Engineer: The target is a phosphatase from Pseudomonadota: MLYIVDTSSGRDTDPESDDFGKEGPGDGSVWTLDPATDRLTCLFQSENPQAGNKFDNIIVSPRGGVLLCEDGGGVEDTFGTGERLMGPTPAGETYLFAKSNVQLSATDIRQAGKSAEFVKDGDYRDTEWVGATFDPSGRWLFVNLQTLGITFAITGPWERGLL

The starting minibinder is: QFRIIIQSFPPGEPINVVMLDSNGEIIARAEVVFDEDDDDEVEEVDFDEDFEPYDEDDEDMSDEMREAIEELKELLRQ

In silico complex, binder last:
């Protein structure tokens, strides 16, 4: 099974966009292609930026779960602005797996005990997630915030979730 | 302020989040457990509240987190 990401397909659902309501470019979609049958199936079509905005990378877990990386410049929601790691639900919607909401001040850096030479103050909310991958055993998910040089290693009860 | 949001795990089992620097060294860790009574199924992991600086000698670290970190260290040796 091949997974295909189209970062801008479908209708533009942003009412402030000049392309609002027009067929592509849109908010993005995810497809599967079964090479045995040549069947192309739409796994997910974004209806609005909150549901998913310009997925540019996809990873499949060893359990068949799908994780999608946004590169749309950050979407404002109840958790603030920031790029998201998201996945499709079985019902054809999306869920939020992770979101970065990082803003650093000189005070934050001093309180964390770090020098300004290692971490610059600034707004990092538009930093993209890069290099998402599972280790060969499938127990550890590695994700990176590119600009900060920080890697998160995440493990948990994957078999009970969607990844 | 530094935050990460983690969603879509069933309640009752911990999620271990480990922060690595650019050299691959473990600098902080967090253990996240979803509350059974929480309908949101969303946990916000805040650097100042949820991440603890990593200390191999930390007596308050759970056995589950310690085992997870040892597994991670072995993986990183590869």
């Amino acid at each position: 099974m091949l997974y295909i990401v189209d970062t801008s397909s479908g209708r533009d659902t942003d009412p402030e966009s000049d392309d609002f309501g027009k067929e592509g470019p849109g908010d993005g979609s995810v497809w599967t292609l079964d090479p045995a049958t040549d069947r192309l199936t739409c796994l997910f079509q974004s209806e609005n930026p909150q549901a998913g905005n310009k997925f540019d990378n996809i990873i499949v877990s060893p359990r068949g779960g799908v994780l999608l990386c946004e590169d749309g410049g950050g979407v404002e929601d109840t958790f603030g602005t920031g790029e998201r790691l998201m996945g499709p639900t079985p019902a054809g919607e999306t869920y939020l797996f992770a979101k970065s909401n990082v803003q650093l001040s000189a005070t934050d850096i001093r309180q964390a005990g770090k020098s300004a030479e290692f971490v610059k103050d600034g707004d990092y909310r538009d930093t993209e997630w890069v290099g998402a991958t599972f280790d060969p055993s499938g127990r550890w998910l590695f994700v990176n915030l590119q600009t900060l040089g920080i890697t998160f290693a995440i493990t948990g009860p994957w078999e009970r979730g969607l990844l | 302020q530094f935050r990460i949001i983690i969603q879509s795990f069933p309640p009752g089992e911990p999620i271990n989040v480990v922060m690595l620097d650019s050299n691959g060294e473990i600098i902080a860790r967090a253990e996240v457990v979803f509350d059974e009574d929480d309908d949101d199924e969303v946990e916000e992991v805040d650097f100042d509240e949820d991440f603890e600086p990593y200390d191999e000698d930390d007596e308050d670290m759970s056995d589950e987190m310690r085992e997870a970190i040892e597994e991670l260290k072995e993986l990183l040796r590869q």

Where do they meet?

Analyst: Binder residues 1–7 run along target F97–Q103, and residues 16–22 pair with target G149–T155. The loop between them reaches target P157–R160, while a binder helix covers target W140 and F142. All structures and binding outcomes here are computed predictions, not measurements.

Engineer: What do binder mutations S22→Y, in a loop, and A68→V, in the helix, do?

Analyst: Predicted binding is unchanged. Y22 keeps the backbone hydrogen bond to target G149, and V68 rests on target W140 as alanine does. Neither finds a new partner, and neither is kept.

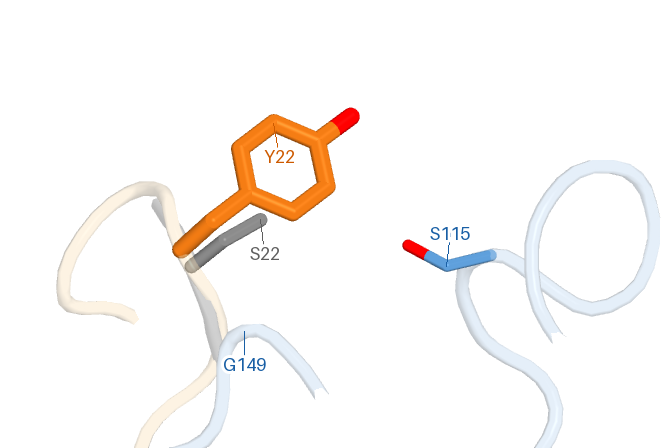
Binder S22→Y near target S115 and G149, with the old side chain gray, the new one orange and target residues blue. In every panel, a dashed line is a polar contact in that particular model; only those that persist from model to model count as bonds in the text.

Engineer: How about P10→L with F47→H, both in loops?

Analyst: Predicted affinity stays level, so both are dropped. Leucine lies against target R160 just as proline does, and histidine loses phenylalanine's faint contact with target A112.

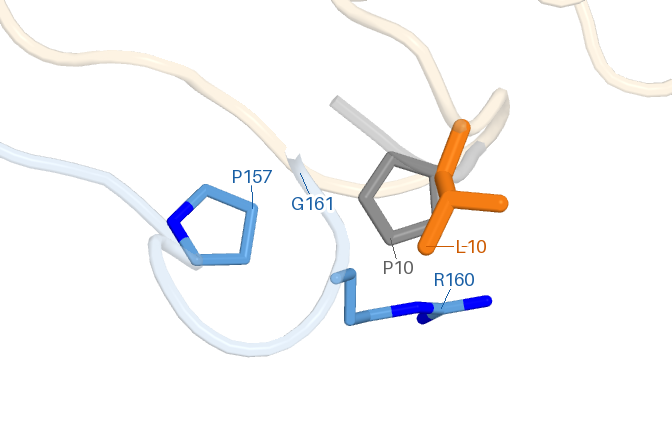
Binder P10→L beside target P157, R160 and G161.

Engineer: And N16→F, in the second strand, with S22→E?

Analyst: That is a predicted gain, and the variant becomes the best design so far. F16 preserves the backbone bond and packing with target T155, perhaps suiting threonine's methyl group better than asparagine does. E22 adds packing against target G149, and binder I27 meets target A112. Neither mutation can take sole credit.

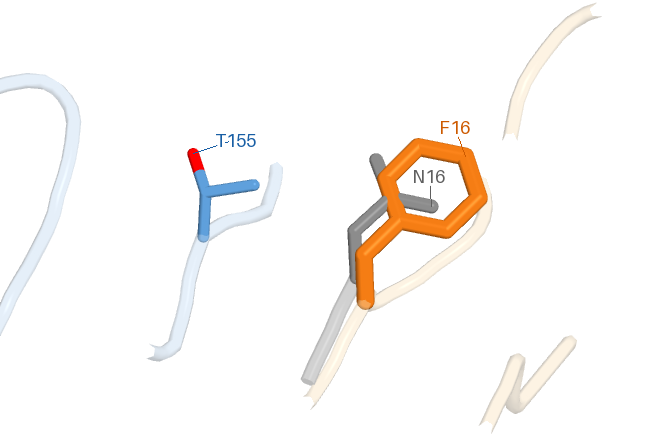
Binder N16→F beside target T155.

Engineer: On that design, what about Q1→F and F16→I?

Analyst: Predicted binding holds steady. F1 shifts its backbone bond from target Q103 to V102 and nestles against V102, L104 and F152, without an overall benefit. I16 keeps both interactions with target T155. Neither is retained.

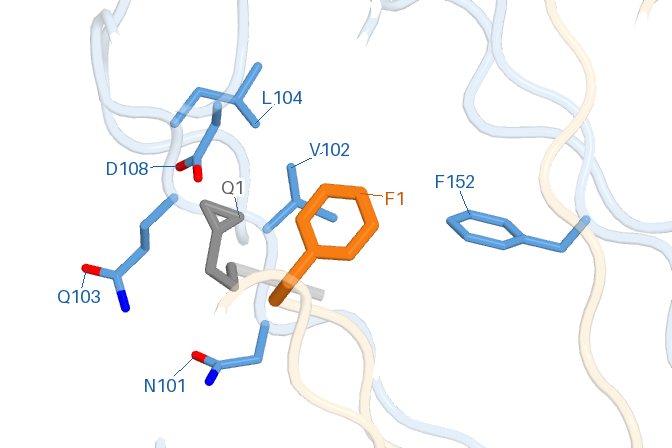
Binder Q1→F among target V102, Q103, L104 and F152.

Engineer: What happens with F16→M and E22→S?

Analyst: Predicted affinity is about the same, so F16 and E22 stay. Methionine also packs on target T155, while serine keeps only the backbone bond to target G149. Since this restores the original S22, the earlier gain may owe more to a hydrophobic residue at 16.

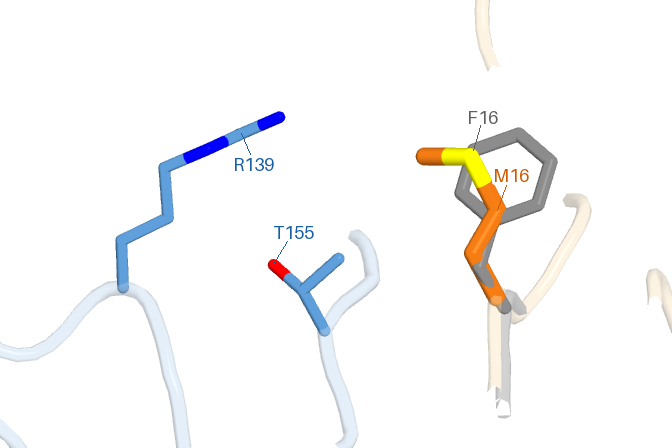
Binder F16→M near target R139 and T155.

Engineer: How do R3→I, F9→L, E22→Y and E71→L fare together?

Analyst: They leave predicted binding unchanged and are set aside. I3 loses arginine's hydrogen bond to the target F79 backbone, and L71 gives up the salt bridge to target R139. L9 still contacts target P157 and W158, and Y22 reaches target F118. Gains and losses may cancel.

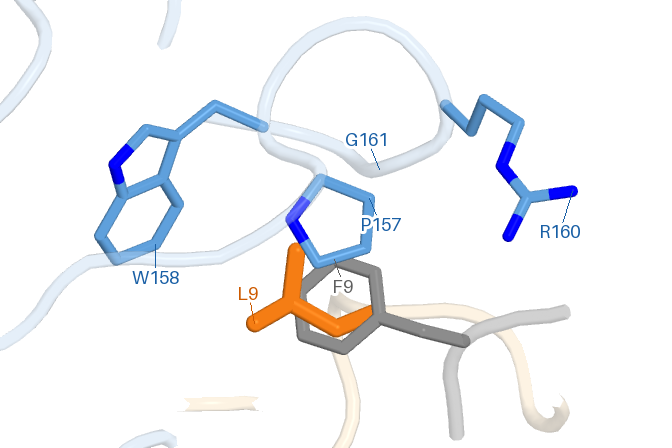
Binder F9→L near target P157, W158 and R160.

Engineer: What of the loop mutations Q7→E and D21→H?

Analyst: There is no predicted gain or loss. Position 7 moves from target Y95 to hydrogen bonds with the L96 and F97 backbone, and H21 packs against target F118. Binder I5 loses its packing on target K99, possibly offsetting this. Both mutations are left behind.

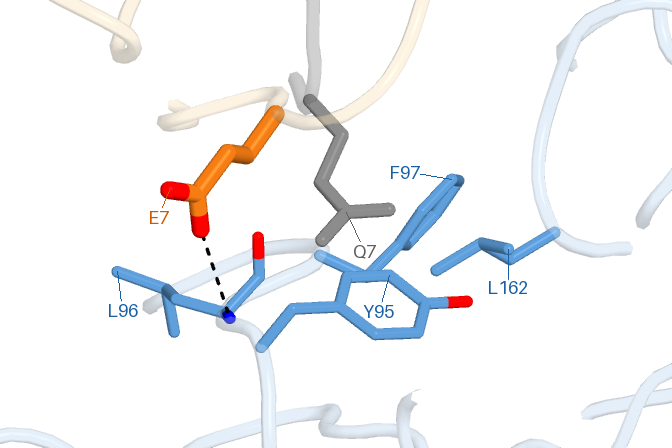
Binder Q7→E beside target Y95, L96 and F97.

Engineer: And R3→T with I4→L, at the start of the first strand?

Analyst: Predicted affinity is similar, and the pair is not adopted. T3 only grazes target N101 and loses the bond to target F79. Position 4 trades target A98 for W129, one nonpolar partner for another.

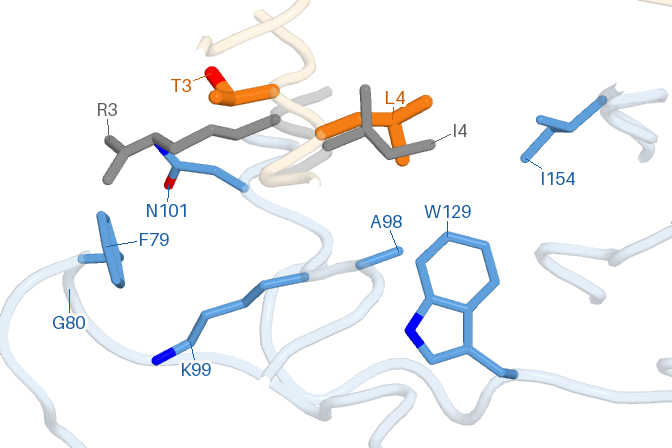
Binder R3→T and I4→L near target F79, A98, N101 and W129.

Engineer: What about M19→V and I27→L, in the second and third strands?

Analyst: Predicted binding is unaffected, so neither stays. The shorter V19 holds target F152 but loses I150, and L27 merely brushes target A112. This patch seems to tolerate somewhat lighter packing.

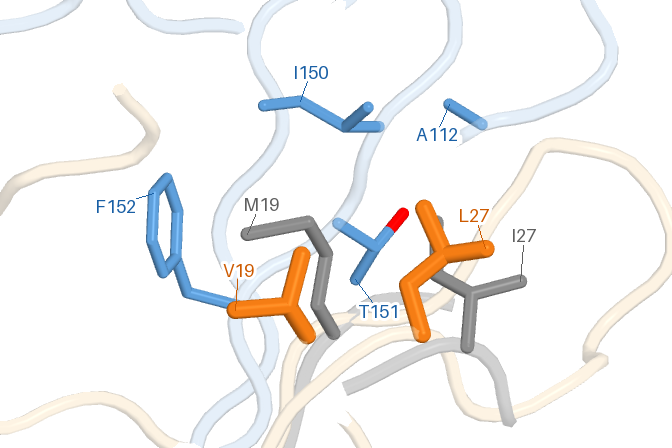
Binder M19→V and I27→L near target A112, I150 and F152.

Engineer: How does the combination Q1→M, F2→M, I6→Y and L72→M do?

Analyst: It makes no clear difference to predicted affinity and is dropped. M1 loses the backbone bond to target Q103, and M2 the packing on V102. Y6 gains contact with target F97, which may compensate. M72 still covers target W140 and F142 but no longer A153.

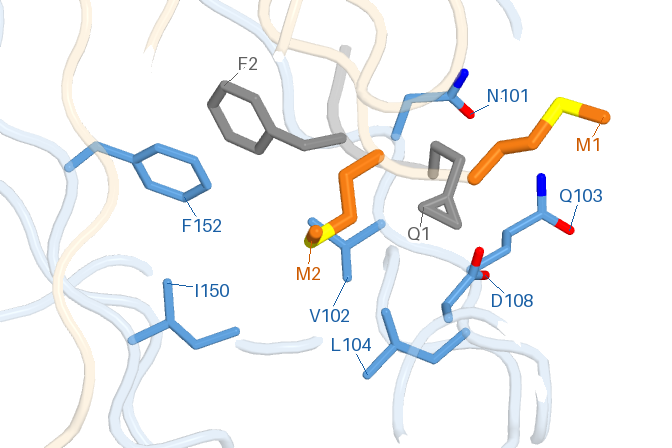
Binder Q1→M and F2→M near target N101, V102, Q103 and L104.

Engineer: What follows from Q1→K and V17→A?

Analyst: Predicted binding stays where it is. K1 keeps the bond to target Q103 and adds one to D108, through its backbone rather than its charged tip. The small A17 loses most contact with target I154. Neither is carried forward.

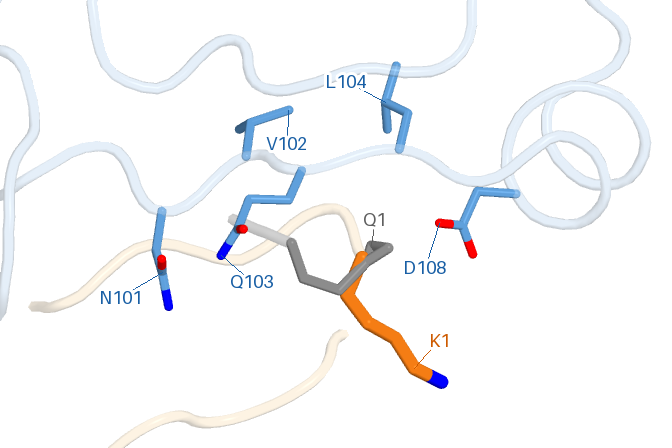
Binder Q1→K beside target Q103 and D108.

Engineer: And D48→N, in a loop, with E71→D?

Analyst: Predicted affinity does not shift, so both are discarded. Position 48 has no lasting target contact either way. Aspartate, though shorter than glutamate, still forms the salt bridge with target R139.

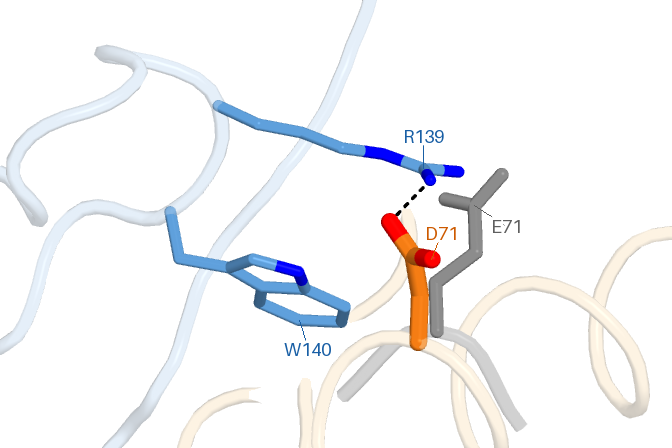
Binder E71→D beside target R139 and W140.

Engineer: What if Q1→K is paired with the loop mutation V42→I?

Analyst: Predicted binding is unchanged, and neither is kept. I42's extra carbon reaches target F79, but K1 only skims target N101–Q103. Lysine's earlier hydrogen bonds are absent, suggesting a loosely placed terminus.

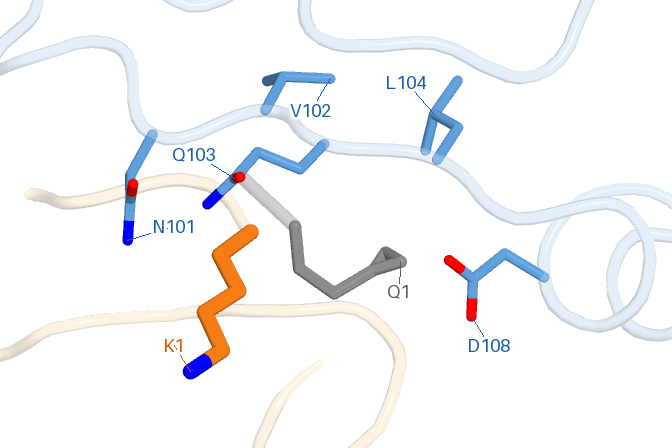
Binder Q1→K near target N101, V102 and Q103.

Engineer: How about Q1→G with D39→R, in an acidic loop?

Analyst: The pair is predicted to strengthen binding, making this the best design so far. The contacts do not explain why: G1 loses the backbone bond to target Q103, and position 39 has no stable target contact before or after. Added flexibility or reduced negative charge could matter, but neither mutation is isolated.

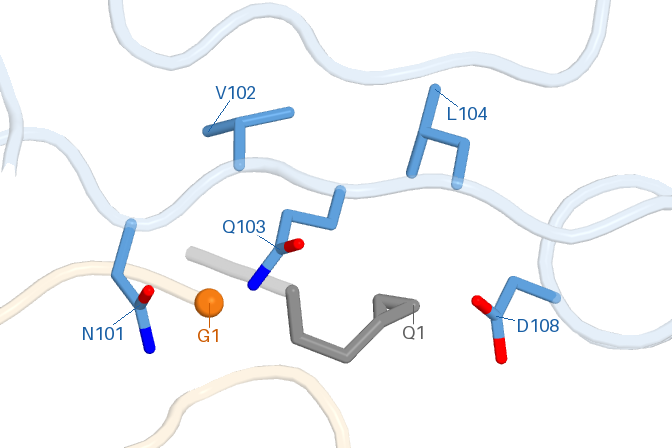
Binder Q1→G near target N101, V102 and Q103.

Engineer: Building on that, what do I6→L, I15→V, M19→I and D50→G do?

Analyst: Predicted affinity is higher, and all four are kept. L6 now lightly touches target F97, A98 and I154, while V15 adds P157 to its glancing contacts. I19 retains methionine's packing on target I150 and F152, and position 50 stays clear of the target. Binder F9 gains contact with target I154. A snugger hydrophobic fit is plausible, as is isoleucine's preference for strands, but the contributions cannot be separated.

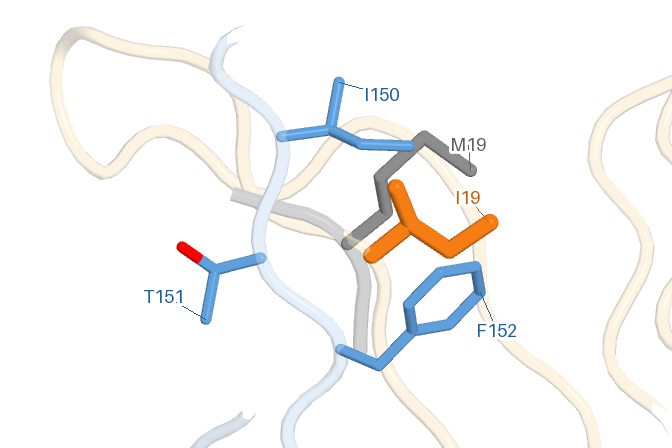
Binder M19→I beside target I150, T151 and F152.

Engineer: Which design is best overall?

Analyst: That last variant, with predicted binding greatly improved over the start and a confidently modelled interface. It carries Q1→G, I6→L, I15→V, N16→F, M19→I, S22→E, D39→R and D50→G: GFRIILQSFPPGEPVFVVILDENGEIIARAEVVFDEDDRDEVEEVDFDEGFEPYDEDDEDMSDEMREAIEELKELLRQ

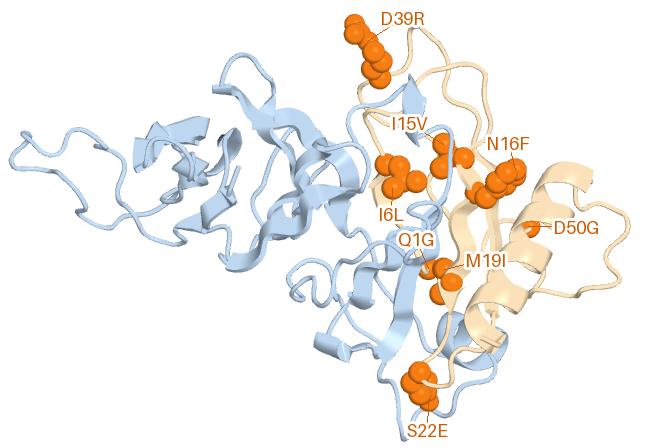
The final complex, with the target pale blue, the binder pale orange and side chains that differ from the start as orange spheres.

Engineer: So what does this target want from a binder?

Analyst: The predictions favor backbone pairing along two stretches: binder 3, 5 and 7 with target N101, K99 and F97, and binder 16, 18, 20 and 22 with target T155, A153, T151 and G149.

Around that framework, they favor hydrophobic side chains. Binder F2, I4, V17 and I19 cover the surface around target I150, F152 and I154, and binder F9 sits against target F97 and W158. Binder V18, L20, A68, L72 and L75 cover the W140 and F142 patch. At binder 16, phenylalanine, isoleucine and methionine all appear suitable.

At the rim, the final model pairs acids with bases: binder E13 with target R160, E71 with R139, and D21 and E22 with K114. Their individual value is uncertain, since variants lacking the acid at 21, 22 or 71 hold level.

No variant is predicted to weaken binding plainly, so the cautions are modest. Avoid relying on bulk at binder positions 1, 22 or 68, or on any single added contact, since variants with these features repeatedly bring no predicted gain.